Mutating a minibinder against a SpoU-type methyltransferase

The surface this binder covers is mostly loops, rich in arginine and lysine, with an isoleucine and a helical tryptophan offering nonpolar footholds. It belongs to a SpoU-type tRNA/rRNA methyltransferase domain-containing protein from the Parcubacteria group.

Target sequence: MINDKAIFLVLHNIRSAHNVGAIFRTADAAGVSKIFLCGITPTPKIQKTSSDLFHDRSINTTSDDGNFNDKIAKTALGAEKIVPWERHKQTWRLLKKLRGDGLRLIALEQTKSSKNIFSHKLPKNRNIVLILGNEVRGLSDKILNSVDDILEIPMHGKKESLNVSVAAGIALYQLKFGKF

Starting minibinder, 76 residues: NTEENFKEVQKHLEEVLDDAKYNLKNSGASEEAVLDAAIDKFVAIVEKYYKEGKLTEDLMMDAYDELFDKVEELSQ

Computed backbone of the complex, before any changes:
Amino acid sequence: MINDKAIFLVLHNIRSAHNVGAIFRTADAAGVSKIFLCGITPTPKIQKTSSDLFHDRSINTTSDDGNFNDKIAKTALGAEKIVPWERHKQTWRLLKKLRGDGLRLIALEQTKSSKNIFSHKLPKNRNIVLILGNEVRGLSDKILNSVDDILEIPMHGKKESLNVSVAAGIALYQLKFGKF
Amino acid sequence: NTEENFKEVQKHLEEVLDDAKYNLKNSGASEEAVLDAAIDKFVAIVEKYYKEGKLTEDLMMDAYDELFDKVEELSQ
């Protein structure tokens, strides 16, 4: 069932605020339901609304801004204020929770067992999480062993990899809008 | 030099992980809270070294990779 699935995005240890901002912009365009900023991934500014101030105790969870990076806004162009996001330092703990919530976990990574994203068929009626790894180191074996699918974007040229924000765009649109 | 500074950072990681192991057994805090605190403590150390020009960006990322590998190993 095309376009009736929720897609969530996990950014594991993304170094570049420029890449994070670009991914926010693409995630907004693709209709991503939430972005999980994991490990050392920089975060946008935490926004409080006047509604939050009037309603409940949730506004008391304002954390320090140690991972905040204002350069995200430069490439996100406001998408960081539109797409919901959460910070999680321990990616594997979040993935365990998301699996327990019934989400299918999909890693984007080149491995010996990865499958071509353009020929992979998604299970019907199941929400998915797309997991992107560090620009240099990718995803740990622990993370890769915990996912349901490992997909790759086939490389036909001399370069071994794509920029993570470009890879995110290709993967999100294929998983969201591609035909089975 | 940057290689010697990286060895200092690796020693800091060992100390942070030893404290985390102790706190997992003894503090009464959740595993998640203990390991989050360990991550925050080590990240602050690495950021200080980087801001002082003692680490290259690549060595900073190597230190973070070691951190997360070890914390994942400690996690249930």

The binder's second helix lies along target K89, Q90 and R93, while its third runs from target R15 and R137 past I40 to W92 and K142. All structures and binding effects here are computed, not measured.

1. D58Y+M61Q+E72L. Binder D58 grazes target R15, M61 rests on target R15 and I40, and E72 meets target W92, S140 and K142. Following these mutations, the complex is predicted to be less stable. Y58 and Q61 hydrogen-bond to target R137 and N134 respectively, but Q61 leaves I40 and L72 makes no hydrogen bonds. The new contacts apparently don't repay the losses.

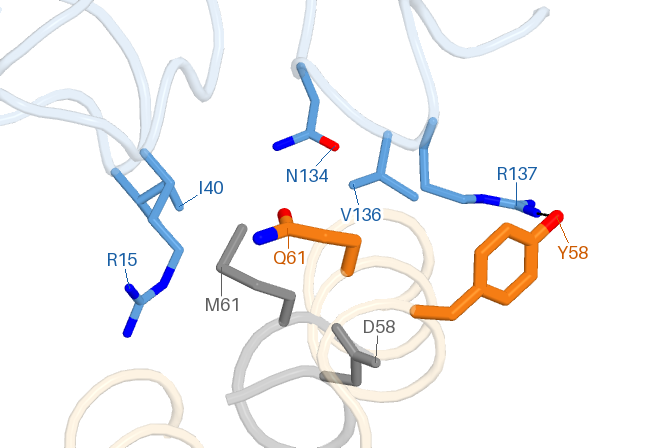
M61Q and D58Y near target R15, I40, N134 and R137, with old side chains gray, new ones orange and target residues blue. Dashes in these pictures mark polar contacts in a single prediction; only those that persist from model to model count as bonds in the text.

2. I39W+D62E. Binder I39 leans on target K89, and D62 pairs with target R137. The predicted effect on binding is strongly unfavorable. W39 extends to target G39 and I40, but E62 loses the salt bridge and binder E32 its backbone hydrogen bond to target Q90. The bulky indole may unseat helix 2.

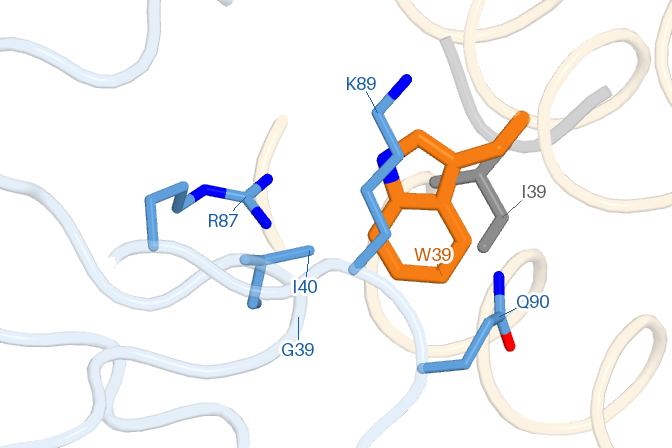
I39W beside target G39, I40, K89 and Q90.

3. L35M+D36N. Binder L35 lies against target Q90, while D36 hydrogen-bonds to it and touches target K89. The design ends up binding worse in the model. N36 keeps those contacts, but M35 hardly reaches Q90. Looser packing, or less negative charge beside the lysine, could be responsible.

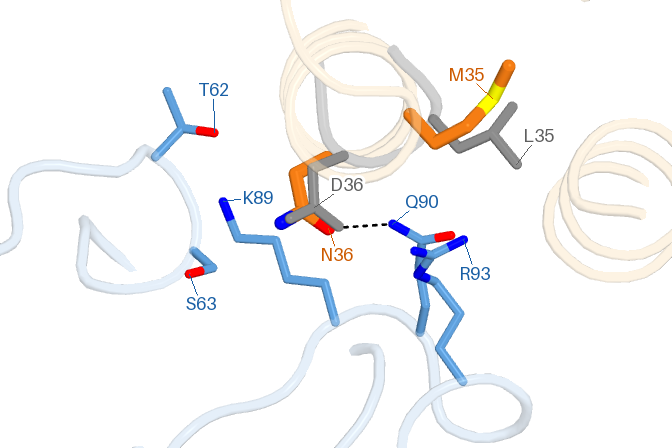
D36N and L35M with target K89, Q90 and R93.

4. E57N+D58Q. Binder E57 forms a salt bridge with target R15, which D58 only brushes. I'd call this pair a loser for predicted binding. N57 lets go of the target, the binder shifts, and its D65 takes up R15. Removing both acids plausibly unmoors this end of helix 3.

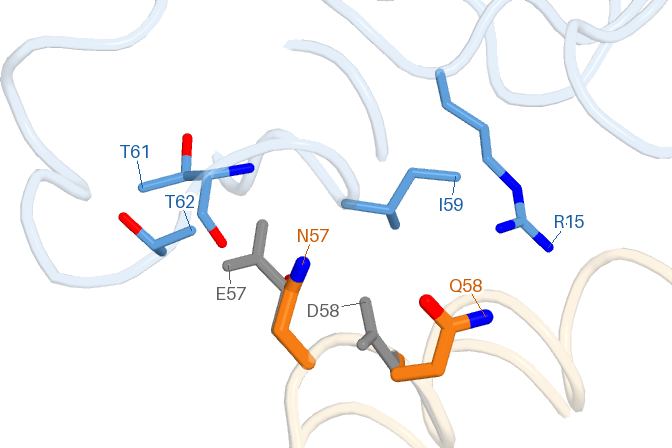
E57N and D58Q near target R15, with the old binder laid onto the new pose.

5. E32K+D36E. Binder E32 sits against target R93 and D36 against target K89, both hydrogen-bonding to target Q90. With these changes, the modelled complex is much less stable. K32 retains the old contacts, while E36 loses K89 and the hydrogen bond. I suspect both the lysine's charge beside an arginine and the longer acid's fit.

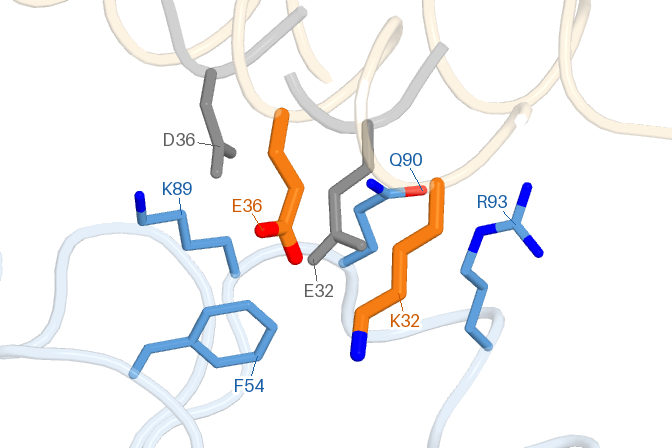
E32K and D36E facing target K89, Q90 and R93.

6. L35R+I39V+D65E. Binder L35 and I39 rest on target Q90 and K89 respectively, and D65 pairs with target R137. The computed effect on binding is severely unfavorable. The binder cannot be placed reliably, so there are no contacts to explain it, though R35 might be repelled by this basic patch.

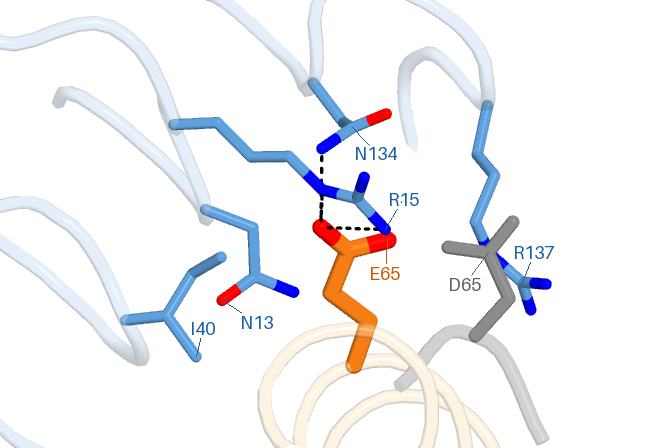
D65E among target N13, R15, N134 and R137.

7. E31Y+Y64F. Binder E31 makes a salt bridge to target R93, and Y64 covers target I40. Here the design is expected to bind far worse. F64 stays on I40, but Y31 finds no lasting partner, and binder V71, E72 and S75 lose contacts with target W92. That loosening may matter, even with binder E32 taking over the bridge.

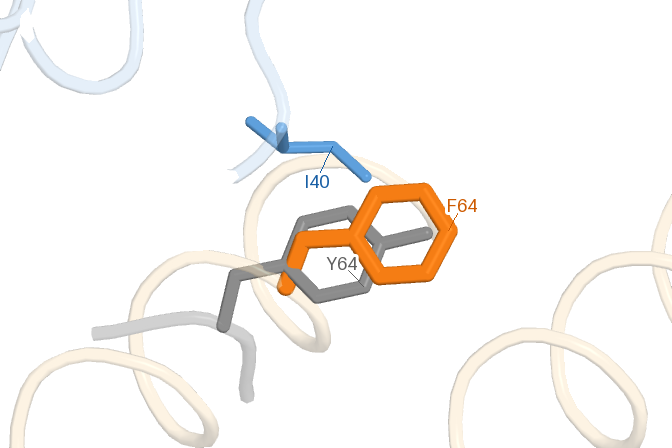
Y64F next to target I40.

8. V71Y+S75F. Both binder residues touch target W92, and S75 hydrogen-bonds to it and to target R93. I'd call this a heavy loser for modelled binding. No trustworthy arrangement of the complex emerges; perhaps there is too little room for both rings beside the tryptophan.

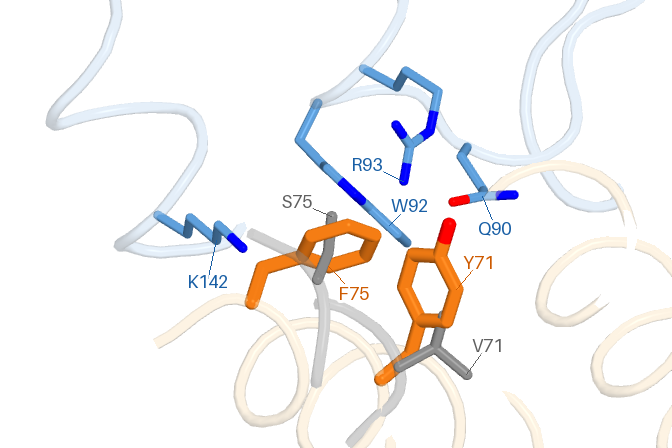
S75F and V71Y near target W92 and R93, with the variant laid onto the earlier design's pose.

9. L35V+I39V+Y64H. The original side chains contact target Q90, K89 and I40, respectively. After these mutations, predicted stability of the complex falls sharply. V35 and H64 keep their partners, but V39 disengages and binder V71 leaves target W92. The smaller side chains probably fill the interface less well.

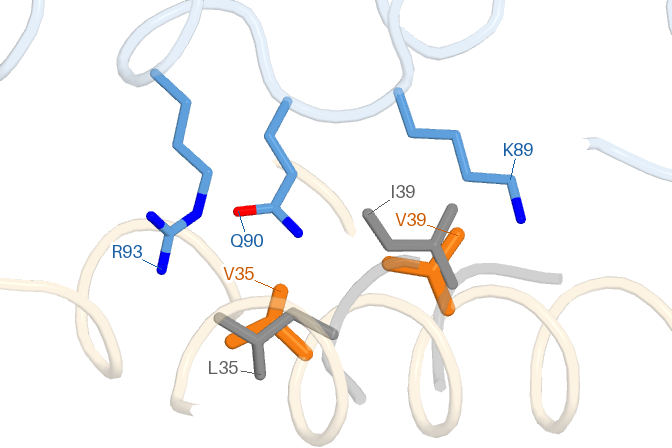
L35V and I39V opposite target K89, Q90 and R93.

10. E31P+L35E+S75D. Binder E31 pairs with target R93, L35 touches target Q90, and S75 hydrogen-bonds to target W92 and R93. The effect on binding is computed to be unfavorable. E35 and D75 both form salt bridges to R93, which seemingly cannot offset losing the original bridge and the serine's hold on W92.

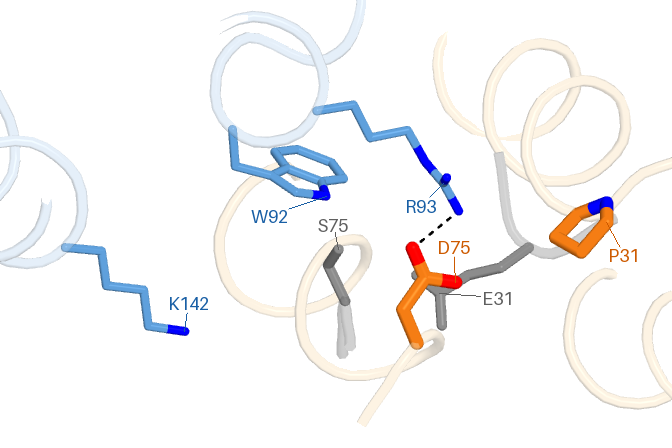
S75D and E31P with target W92, R93 and K142.

11. S30T+D62Q. Binder S30, in a loop, has no regular target partner, while D62 pairs with target R137. The design ends up binding better in the prediction, and both mutations carry forward in the best design so far. Neither new residue contacts the target consistently, so the contacts don't explain the gain.

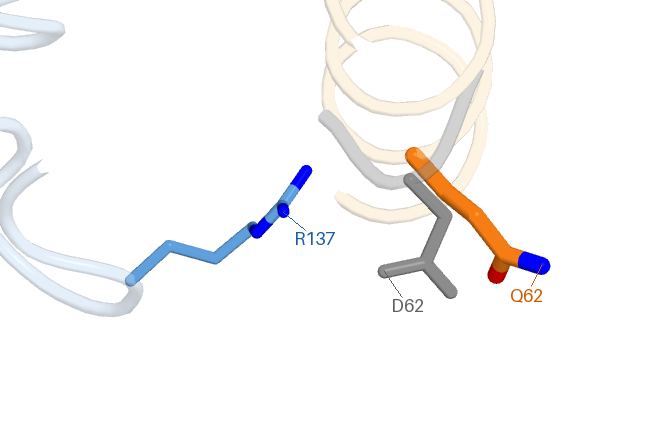
D62Q beside target R137.

12. I39V+D58E+S75N. Binder I39 now only skims target K89 and Q90, D58 grazes target R15, and S75 hydrogen-bonds to target W92, R93 and K142. Against the best design so far, I'd call this a big loser for predicted binding. N75 bonds to Q90 and R93, V39 and E58 offer little contact, and binder F68 and V71 leave W92. Uncovering that ring may be the main cost.

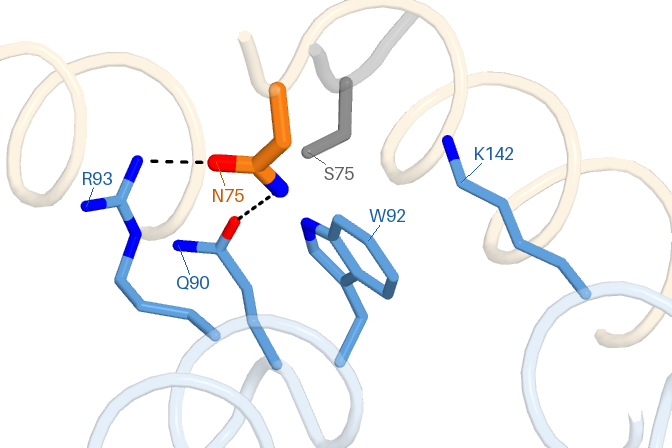
S75N among target Q90, W92, R93 and K142.

13. E47R+D65E+E72Y. Binder E47 brushes target G66, D65 rests on target R137, and E72 touches target W92 and K142 while hydrogen-bonding to target S140. Following these mutations, the modelled complex is more stable, and all three join the best design so far. R47 hydrogen-bonds to target N67 and the G66 backbone, E65 forms a salt bridge with R137, and Y72 lies against W92 and K142 without the S140 bond. Binder E57 and D58 also gain bridges to target R15 and R137 respectively. Better charge pairing and aromatic packing may both contribute.

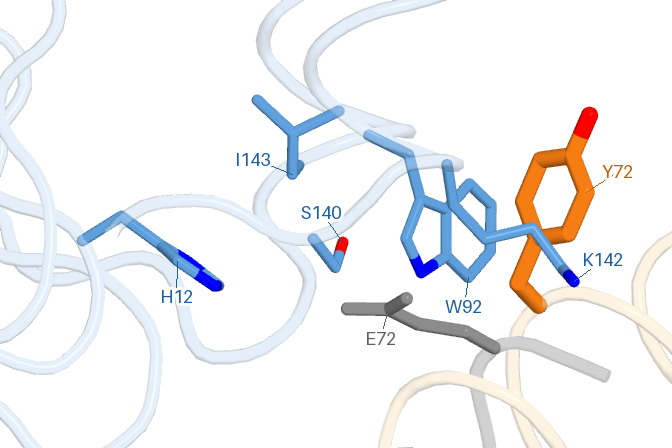
E72Y with target W92, S140 and K142.

14. I39F+Y50F+D58S. Binder I39 contacts target K89 and Q90, Y50 just reaches target R15, and D58 pairs with target R137. The predicted effect on binding is unfavorable. F50 disengages and S58 loses the bridge. F39 reaches target G39, while binder F68 moves off target N13, G39 and I40, suggesting that the rings compete for space.

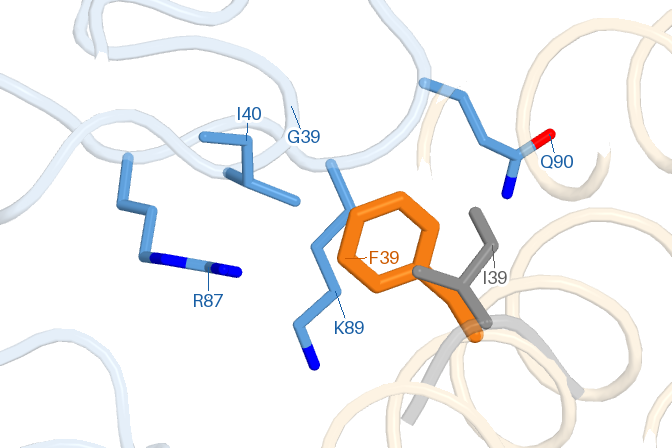
I39F beside target G39, I40, K89 and Q90.

15. L35R+D36S+S75N. Binder D36 touches target K89 and hydrogen-bonds to target Q90; L35 lightly contacts target Q90 and R93, and S75 target W92 and R93. This variant is expected to bind far worse. Its placement is too uncertain for reading contacts, but adding a base and removing an acid would plausibly clash with this positive surface.

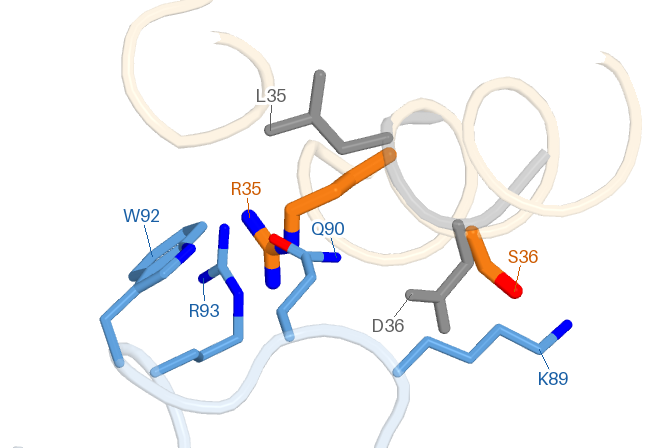
D36S and L35R near target K89, Q90 and R93, with the variant laid onto the earlier design's pose.

16. V43T+E57L+Q62L. Binder V43 and Q62 graze target I40 and R137 respectively, and E57 pairs with target R15. I'd call this set a loser for computed binding. T43 changes little, L57 settles against target R15 and V136, and L62 against R137. Nonpolar contact seems a poor substitute for the salt bridge.

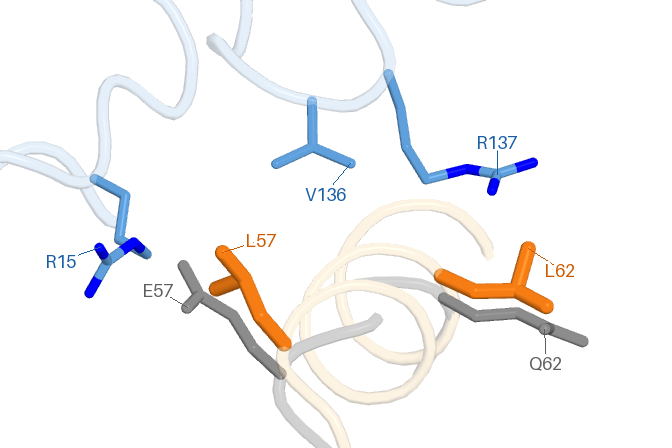
E57L and Q62L facing target R15, V136 and R137.

The best design overall is variant 13, carrying S30T+E47R+D62Q+D65E+E72Y. It is predicted to bind far better than the start, with a confidently modelled interface.

Final sequence: NTEENFKEVQKHLEEVLDDAKYNLKNSGATEEAVLDAAIDKFVAIVRKYYKEGKLTEDLMMQAYEELFDKVYELSQ

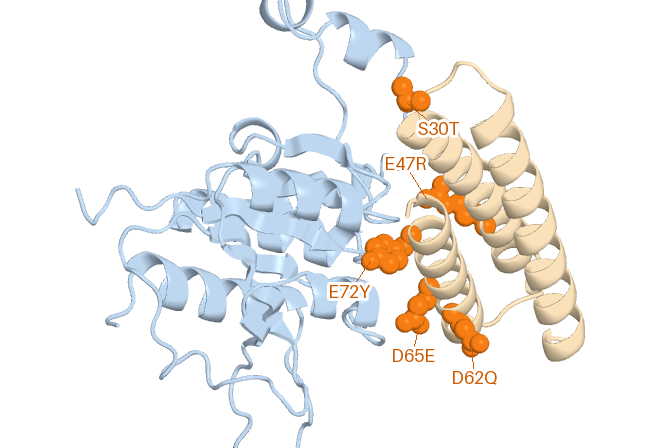
The final complex, with the target pale blue, the binder pale orange and side chains that differ from the start as orange spheres.

The predictions favor a binder that surrounds a compact nonpolar core with acids matched to the target's bases. Binder E31 pairs with target R93, D40 with target K89, E57 with target R15, D58 and E65 with target R137, and E73 with target K142. In the core, binder M61, Y64 and F68 cover target I40, while V71 and aromatic Y72 meet target W92. Not every position needs an acid: the favored binder has neutral Q62, and R47 donating hydrogen bonds to the target's G66 and N67.

Because the mutations came in groups, advice on single positions is inference. Still, the predictions favor keeping binder L35, D36, a medium-sized I39 and a small, polar S75. They disfavor positive charge at binder positions 32 and 35, valine or aromatics at 39, bulky rings at 71 and 75 together, and removing the acids at 31 or 57.